# Reworking a nanobody against a Bacillota DNA-binding protein

The target, a DNA-binding protein from Bacillota (possibly just one domain): MGITAITKETRRMSYDEVLESCGMMQLKCLAALVFVGLPLTANELAKKMANSGAIPYFDRNFVHPRLNELVEKGLVEVKGKRKCTVTGKTCAEYYLSDEGMKVILQLL

The starting nanobody, numbered sequentially along its chain: QVQLVESGGGLVQAEGSLRLSCLVSGDTSNTLFAGWYRQAPGKQREFVARIILGSSTQYADSVRGRFTISKDNSKKTLYLQMGSLQPEDTAVYYCRLRSRTSYWGQGTQVTVSS

In silico complex, binder last:
């Protein structure tokens, strides 16, 4: 456990500290979520991002690990499960947490 | 590194139209937002319009319905089509490209005479 983890538990990180802790693909995922404004499955988000050119082609693997990382950071939440429009299968859907929303809005 | 050069500003009569261009050079693969801001004399810089992840548009309330942001990827150019211009639209208009950091152009003056 590093000193950054302890600091995070004892006080809120600044907006700048949170942004610097995020990789570029994590930031793209946050931006795509705020644009859509609705919870999405990993495949739905990947499809949106591929169609917009944010990732080079449709592949869940560009997105799903980033969503897991963002959940661990408290910037994204699993909002429930539903039938995915891409696969037809029931899977988790994700959206911005309140903290994630604050982070992405500061970029705007 | 990214460089932005605005053009298309000038003097126009009220109710007129103008199209601003922003030529983008450099690596844009990590762009989150691209857009236009403006600053009138004695005022703070304000948001005008942006494109999110290259596809979604947002507008300030004061310009919605009158201005249109667009881009042409083949020309590496971001546009702001400005219609129904009013004296209150007089400002220096800046192109912005946002990745982890912001890149700004030098600005182009738009003056709307009454």
């Amino acid at each position: 456990m590093g000193i950054t983890a302890i600091t995070k538990e004892t006080r809120r990180m600044s907006y700048d500290e949170v942004l610097e802790s995020c990789g570029m693909m994590q930031l793209k995922c946050l931006a795509a979520l705020v644009f859509v404004g609705l919870p999405l499955t990993a495949n739905e988000l990947a499809k949106k991002m591929a169609n917009s050119g944010a990732i080079p082609y449709f592949d869940r693997n560009f997105v799903h690990p980033r969503l897991n990382e963002l959940v661990e950071k408290g910037l994204v939440e699993v909002k429930g499960k539903r039938k995915c429009t891409v696969t037809g299968k029931t899977c988790a859907e994700y959206y911005l947490s309140d903290e994630g929303m604050k982070v992405i809005l500061q970029l705007l | 590194q990214v460089q932005l050069v605005e053009s298309g500003g000038g003097l126009v009569q009220a109710e007129g139209s103008l199209r601003l261009s922003c030529l983008v050079s450099g690596d844009t693969s990590n762009t989150l937002f691209a857009g236009w801001y403006r600053q009138a004399p004695g005022k703070q810089r304000e948001f005008v319009a942006r494109i999110i992840l290259g596809s979604s548009t947002q507008y300030a309330d004061s310009v919605r319905g009158r201005f249109t942001i667009s881009k042409d990827n083949s020309k590496k150019t971001l546009y702001l089509q400005m219609g129904s211009l009013q004296p209150e639209d007089t400002a220096v208009y800046y192109c912005r490209l946002r990745s982890r950091t912001s890149y700004w152009g030098q600005g182009t003056q738009v003056t709307v005479s009454s």

The site ran across the target's helical M24, L27, K28, A31 and F35, reaching the loop at A54 and the chain's end at L107 and L108. All three binder CDRs touched it, mostly through nonpolar contacts. Every structure and binding effect here was computed, and none was measured.

Each candidate carried substitutions in the template, meaning the best design so far, and was compared with it.

## Around the rim and centre of the site

R96->T probably impaired binding. The binder's R96 in CDR3 had only grazed target L107 and L108, and threonine made no lasting contact. Arginine's reach or charge may have mattered more than that light touch suggested.

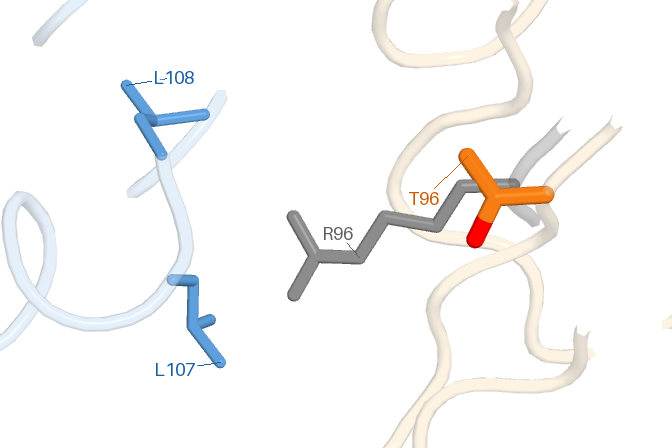
R96->T beside target L107 and L108, with the old side chain gray, the new one orange and target residues blue. Each close-up shows one of several predicted models, with close polar atoms joined by dashes; a bond that most other predictions lack is treated as absent in the text.

Set against the template, N30->D + F33->Y + L53->I was predicted to bind less well. Binder D30 still met target M24. Y33 hydrogen-bonded to the target's L108 backbone but lost A31 and L107, while I53 lost target A31 and A32. The new bond apparently could not offset the thinner packing, though no single substitution could be blamed.

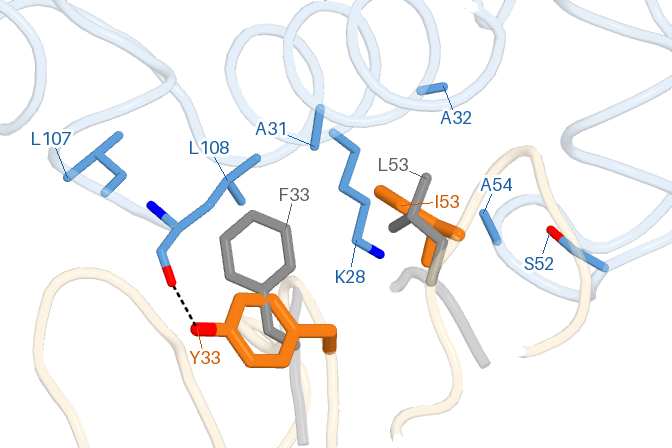
L53->I and F33->Y near target K28, A31, A32, A54, L107 and L108.

For L32->F, the computed outcome was a large loss. The binder's L32 in CDR1 had nestled against target M24, L27 and K28, and with phenylalanine no reliable binding arrangement emerged. A rigid ring may have been too bulky against this helix.

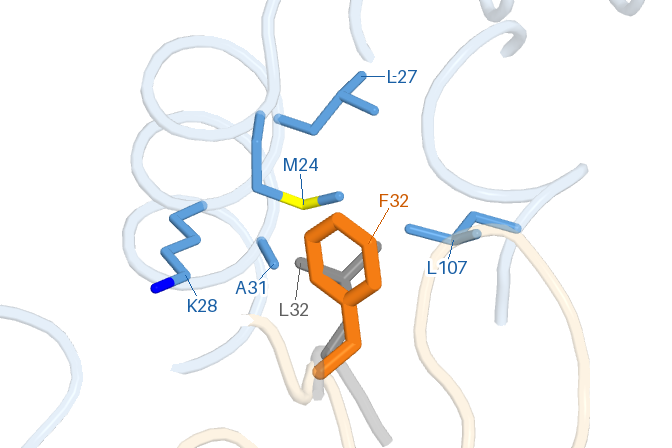
L32->F among target M24, L27, K28, A31 and L107.

The complex with F33->E + R50->F + L53->M was likely far looser than the template's. The original binder residues had covered target A31, L107 and L108, along with K28, A32 and A54. The candidate could not be placed convincingly, leaving the three effects unresolved.

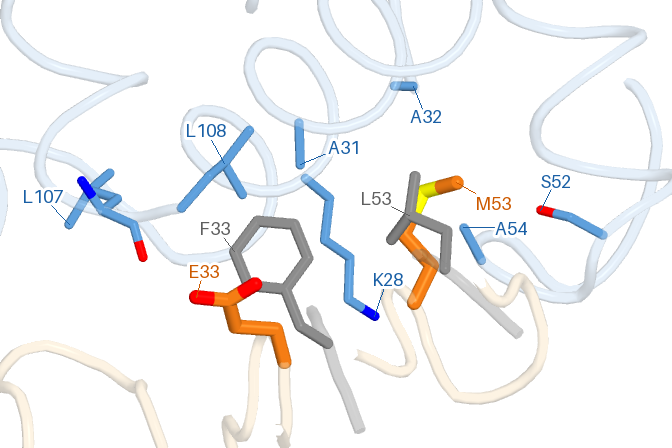
L53->M and F33->E near target K28, A31, A32, A54, L107 and L108.

With S29->Y + L53->G + R100->Y applied, expected binding fell sharply. Binder S29 had merely brushed target K28, but glycine removed L53's packing side chain, and tyrosine replaced an arginine that had hydrogen-bonded to the backbone of target L19 and C22. Any of these could have contributed, and the model offered no dependable complex to inspect.

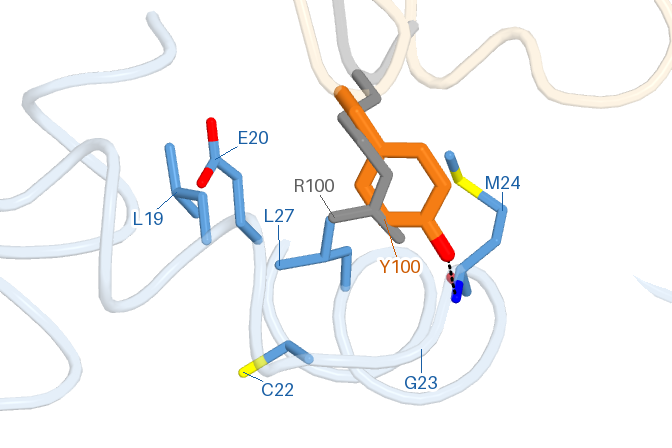
R100->Y beside target L19, C22, M24 and L27.

## CDR2 and its neighbours

For I52->P + G54->L + S99->K, the prediction was a gain in affinity, and this candidate became the template. Binder P52 kept isoleucine's contact with target F35, and L54 reached target A32, V36, K48 and M49, where glycine had made no stable contact. K99 gave up serine's faint touch on target M24.

Other contacts shifted too: binder F33 gained target F35 and N30 hydrogen-bonded to target K28, while L32, L53 and S56 each lost a contact. This candidate alone could not show which substitution helped.

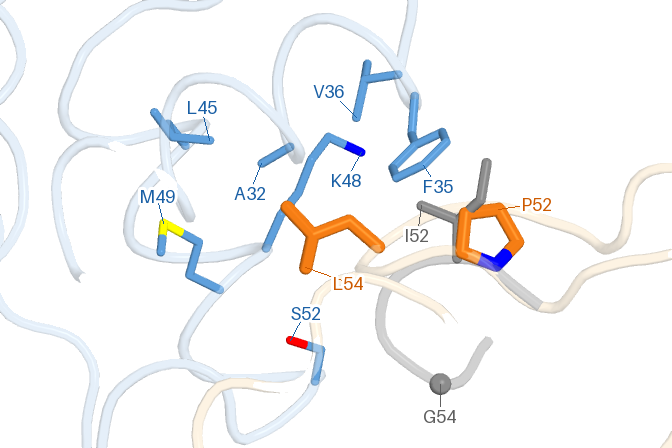
G54->L and I52->P near target A32, F35, V36, K48 and M49, with the old binder laid onto the new pose.

L32->N probably impaired binding severely. The binder's leucine had been lying against target M24, K28 and A31, and the asparagine version found no credible fit. With both a polar residue and a larger aromatic faring badly, the spot seemed to need leucine's shape as well as its greasiness.

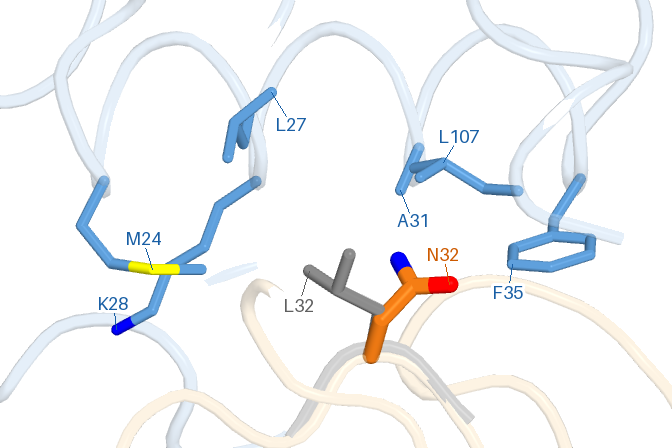
L32->N near target M24, K28 and A31, with the variant laid onto the earlier design's pose.

Compared with the template, L54->G showed superior predicted binding and was carried forward. The binder gave up leucine's contacts with target A32, V36, K48 and M49, and the restored glycine made a backbone hydrogen bond to target S52. Glycine may have let the loop turn more comfortably, so extra contacts were no guarantee of a better design. Only I52->P and S99->K now separated the template from the start.

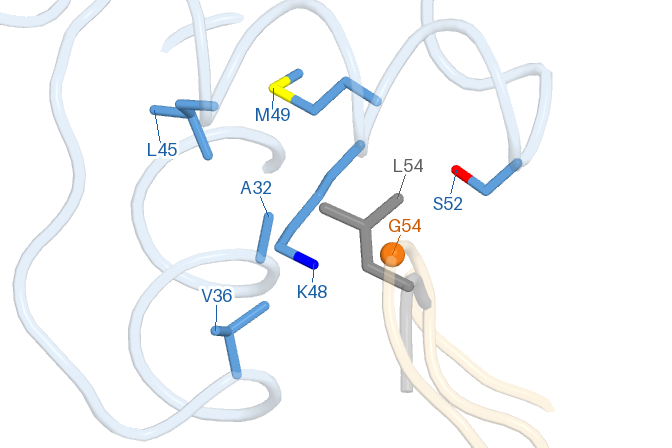
L54->G near target A32, V36, K48, M49 and S52.

## The chain end and the F35 patch

The modelled outcome for R98->D was a heavy loss. The binder's R98 had rested on target L107, and with aspartate the model could not settle on a complex. A short acid lacks arginine's reach and might also be repelled by the carboxylate ending the modelled target chain.

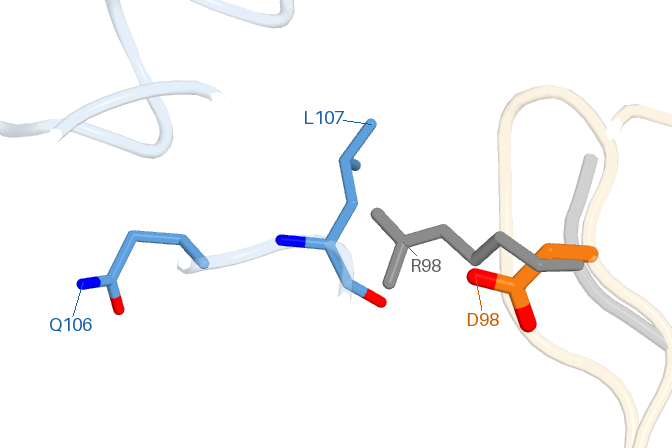
R98->D beside target Q106 and L107, with the variant laid onto the earlier design's pose.

The complex bearing P52->I + G54->E + R98->M was likely much looser than the template's. Binder M98 still met target L107, but E54 only skimmed target S52, without glycine's hydrogen bond. Binder I52, F33 and R50 all lost hold of target F35. That retreat was a plausible cause, although the substitutions could not be judged separately.

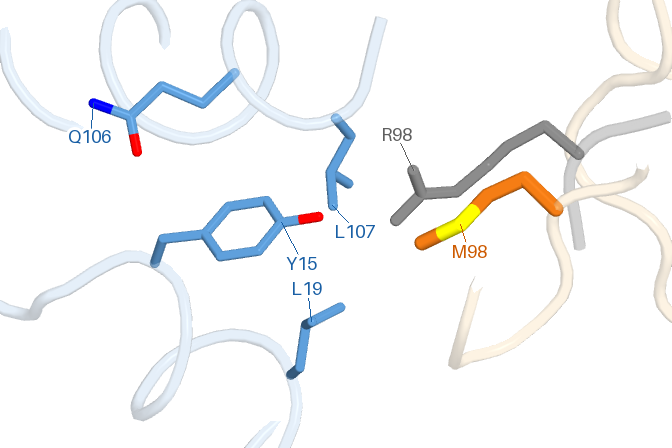
R98->M near target Y15, L19, Q106 and L107.

When S55->W was applied, predicted binding went down. The binder's serine had touched target F35 and V36 and hydrogen-bonded to the F35 backbone. Tryptophan added target A32, K48 and S52 but lost that bond, and binder L53 slipped off target K28 and A32. The big ring probably disturbed its neighbours' fit.

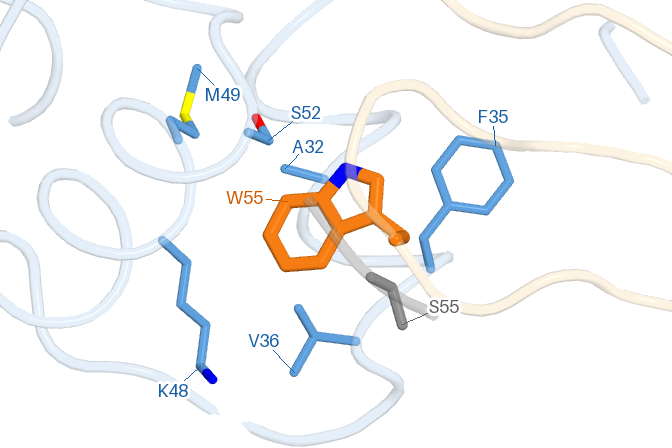
S55->W among target A32, F35, V36, K48 and S52.

For R98->I, the forecast was a steep loss of affinity. Isoleucine kept target L107 and added L108, while binder S55 lost its bond to the target's F35 backbone. These contacts hardly explained so large a drop. Together with the aspartate result, it suggested that arginine's charge or hydrogen bonding mattered.

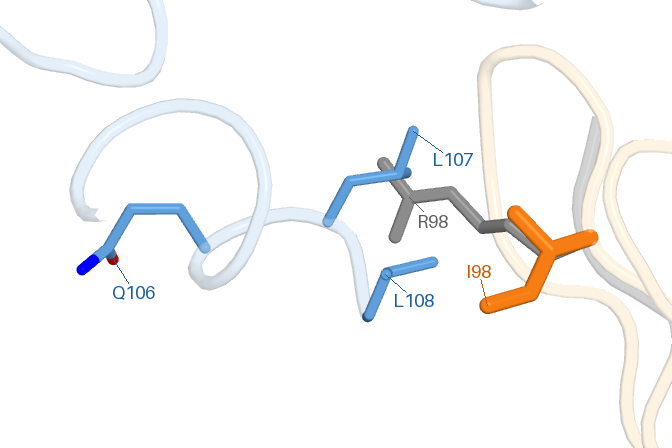
R98->I beside target Q106, L107 and L108.

P52->I probably weakened binding greatly. Isoleucine still touched target F35, but binder F33 and R50 no longer did, and contacts gained with target L27, A31 and L108 did not compensate. This reversal isolated the proline's contribution. Its rigid backbone may have shaped CDR2 so that several binder residues could gather around target F35.

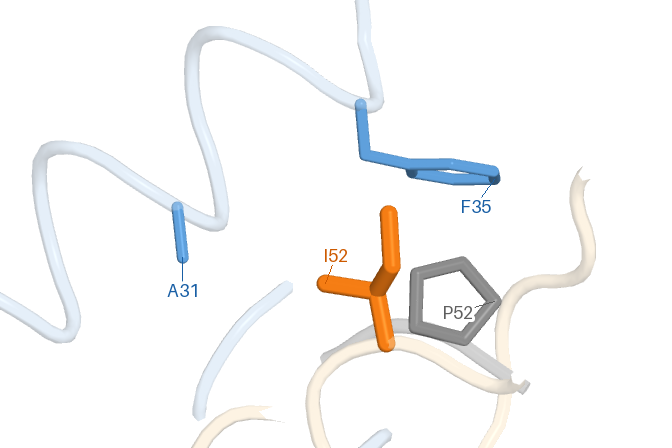
P52->I beside target A31 and F35.

Against the template, Q58->F came out superior in predicted binding and took its place. The binder's glutamine had scarcely reached target F35, whereas phenylalanine packed against it, plausibly a better match of ring to ring. Binder R50 regained target L108, while L53 traded target K28 and A32 for S52, and G54 lost its hydrogen bond. That bond was evidently dispensable in the model.

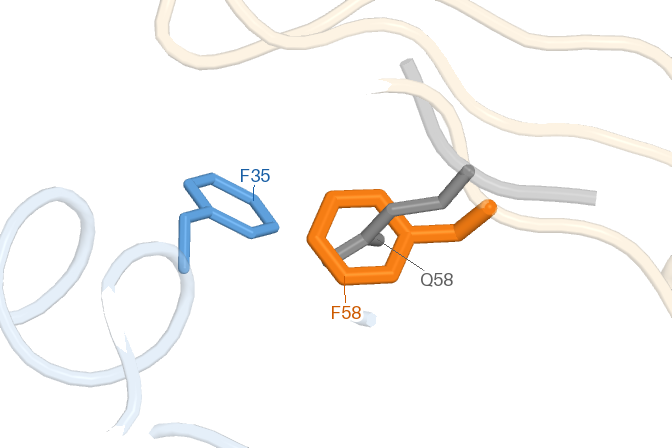
Q58->F beside target F35.

For F33->E, the computed result was a major loss. The binder's phenylalanine had bridged target F35, L107 and L108, and glutamate left no trustworthy model of the complex. Putting a charge among three hydrophobic side chains was probably costly, which could also explain the earlier triple containing this substitution.

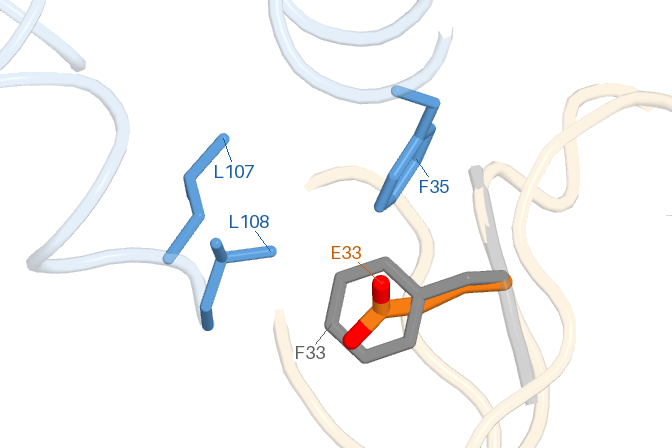
F33->E near target F35, L107 and L108, with the variant laid onto the earlier design's pose.

The complex with P52->I + F58->N + R98->L was likely far looser than the template's. Binder I52 still met target F35, but N58 fell away from it. L98 kept touching target L107 without arginine's hydrogen bond to its backbone, and binder R96 lost its bond to the target's L108 backbone. Both regions seemed to suffer, though P52->I alone had already been predicted to do great harm.

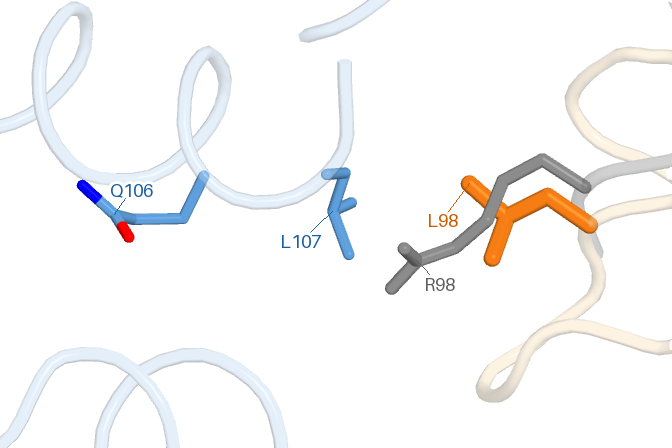
R98->L beside target Q106 and L107.

## The whole interface

The best design carried I52->P + Q58->F + S99->K. It was predicted to bind far better than the start, with a confidently modelled interface.

Its sequence: QVQLVESGGGLVQAEGSLRLSCLVSGDTSNTLFAGWYRQAPGKQREFVARIPLGSSTFYADSVRGRFTISKDNSKKTLYLQMGSLQPEDTAVYYCRLRKRTSYWGQGTQVTVSS

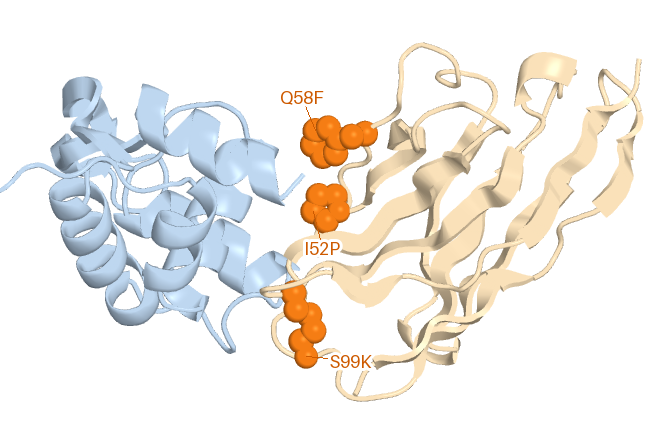
The whole final complex, with the target pale blue, the binder pale orange and side chains that differ from the start as orange spheres.

The predictions favored surrounding target F35 with binder F33, R50, P52 and F58: aromatic rings at 33 and 58, and proline at 52. They favored leucine at binder 32, against target M24, K28 and A31, and small residues at binder 54 and 55.

At the target's L107 and L108, they favored arginines at binder 96 and 98, which joined R50 and framework Y37 in hydrogen-bonding to the backbone. Binder N30, R50, L53 and R100 also made contacts but were changed only in combinations, and K99 had no demonstrated role.

On these predictions, the things to avoid were an acid at binder 33, a polar or bulky replacement at 32, isoleucine at 52, large side chains at 54 or 55, and trading the arginines at 96 and 98 for shorter neutral or acidic residues.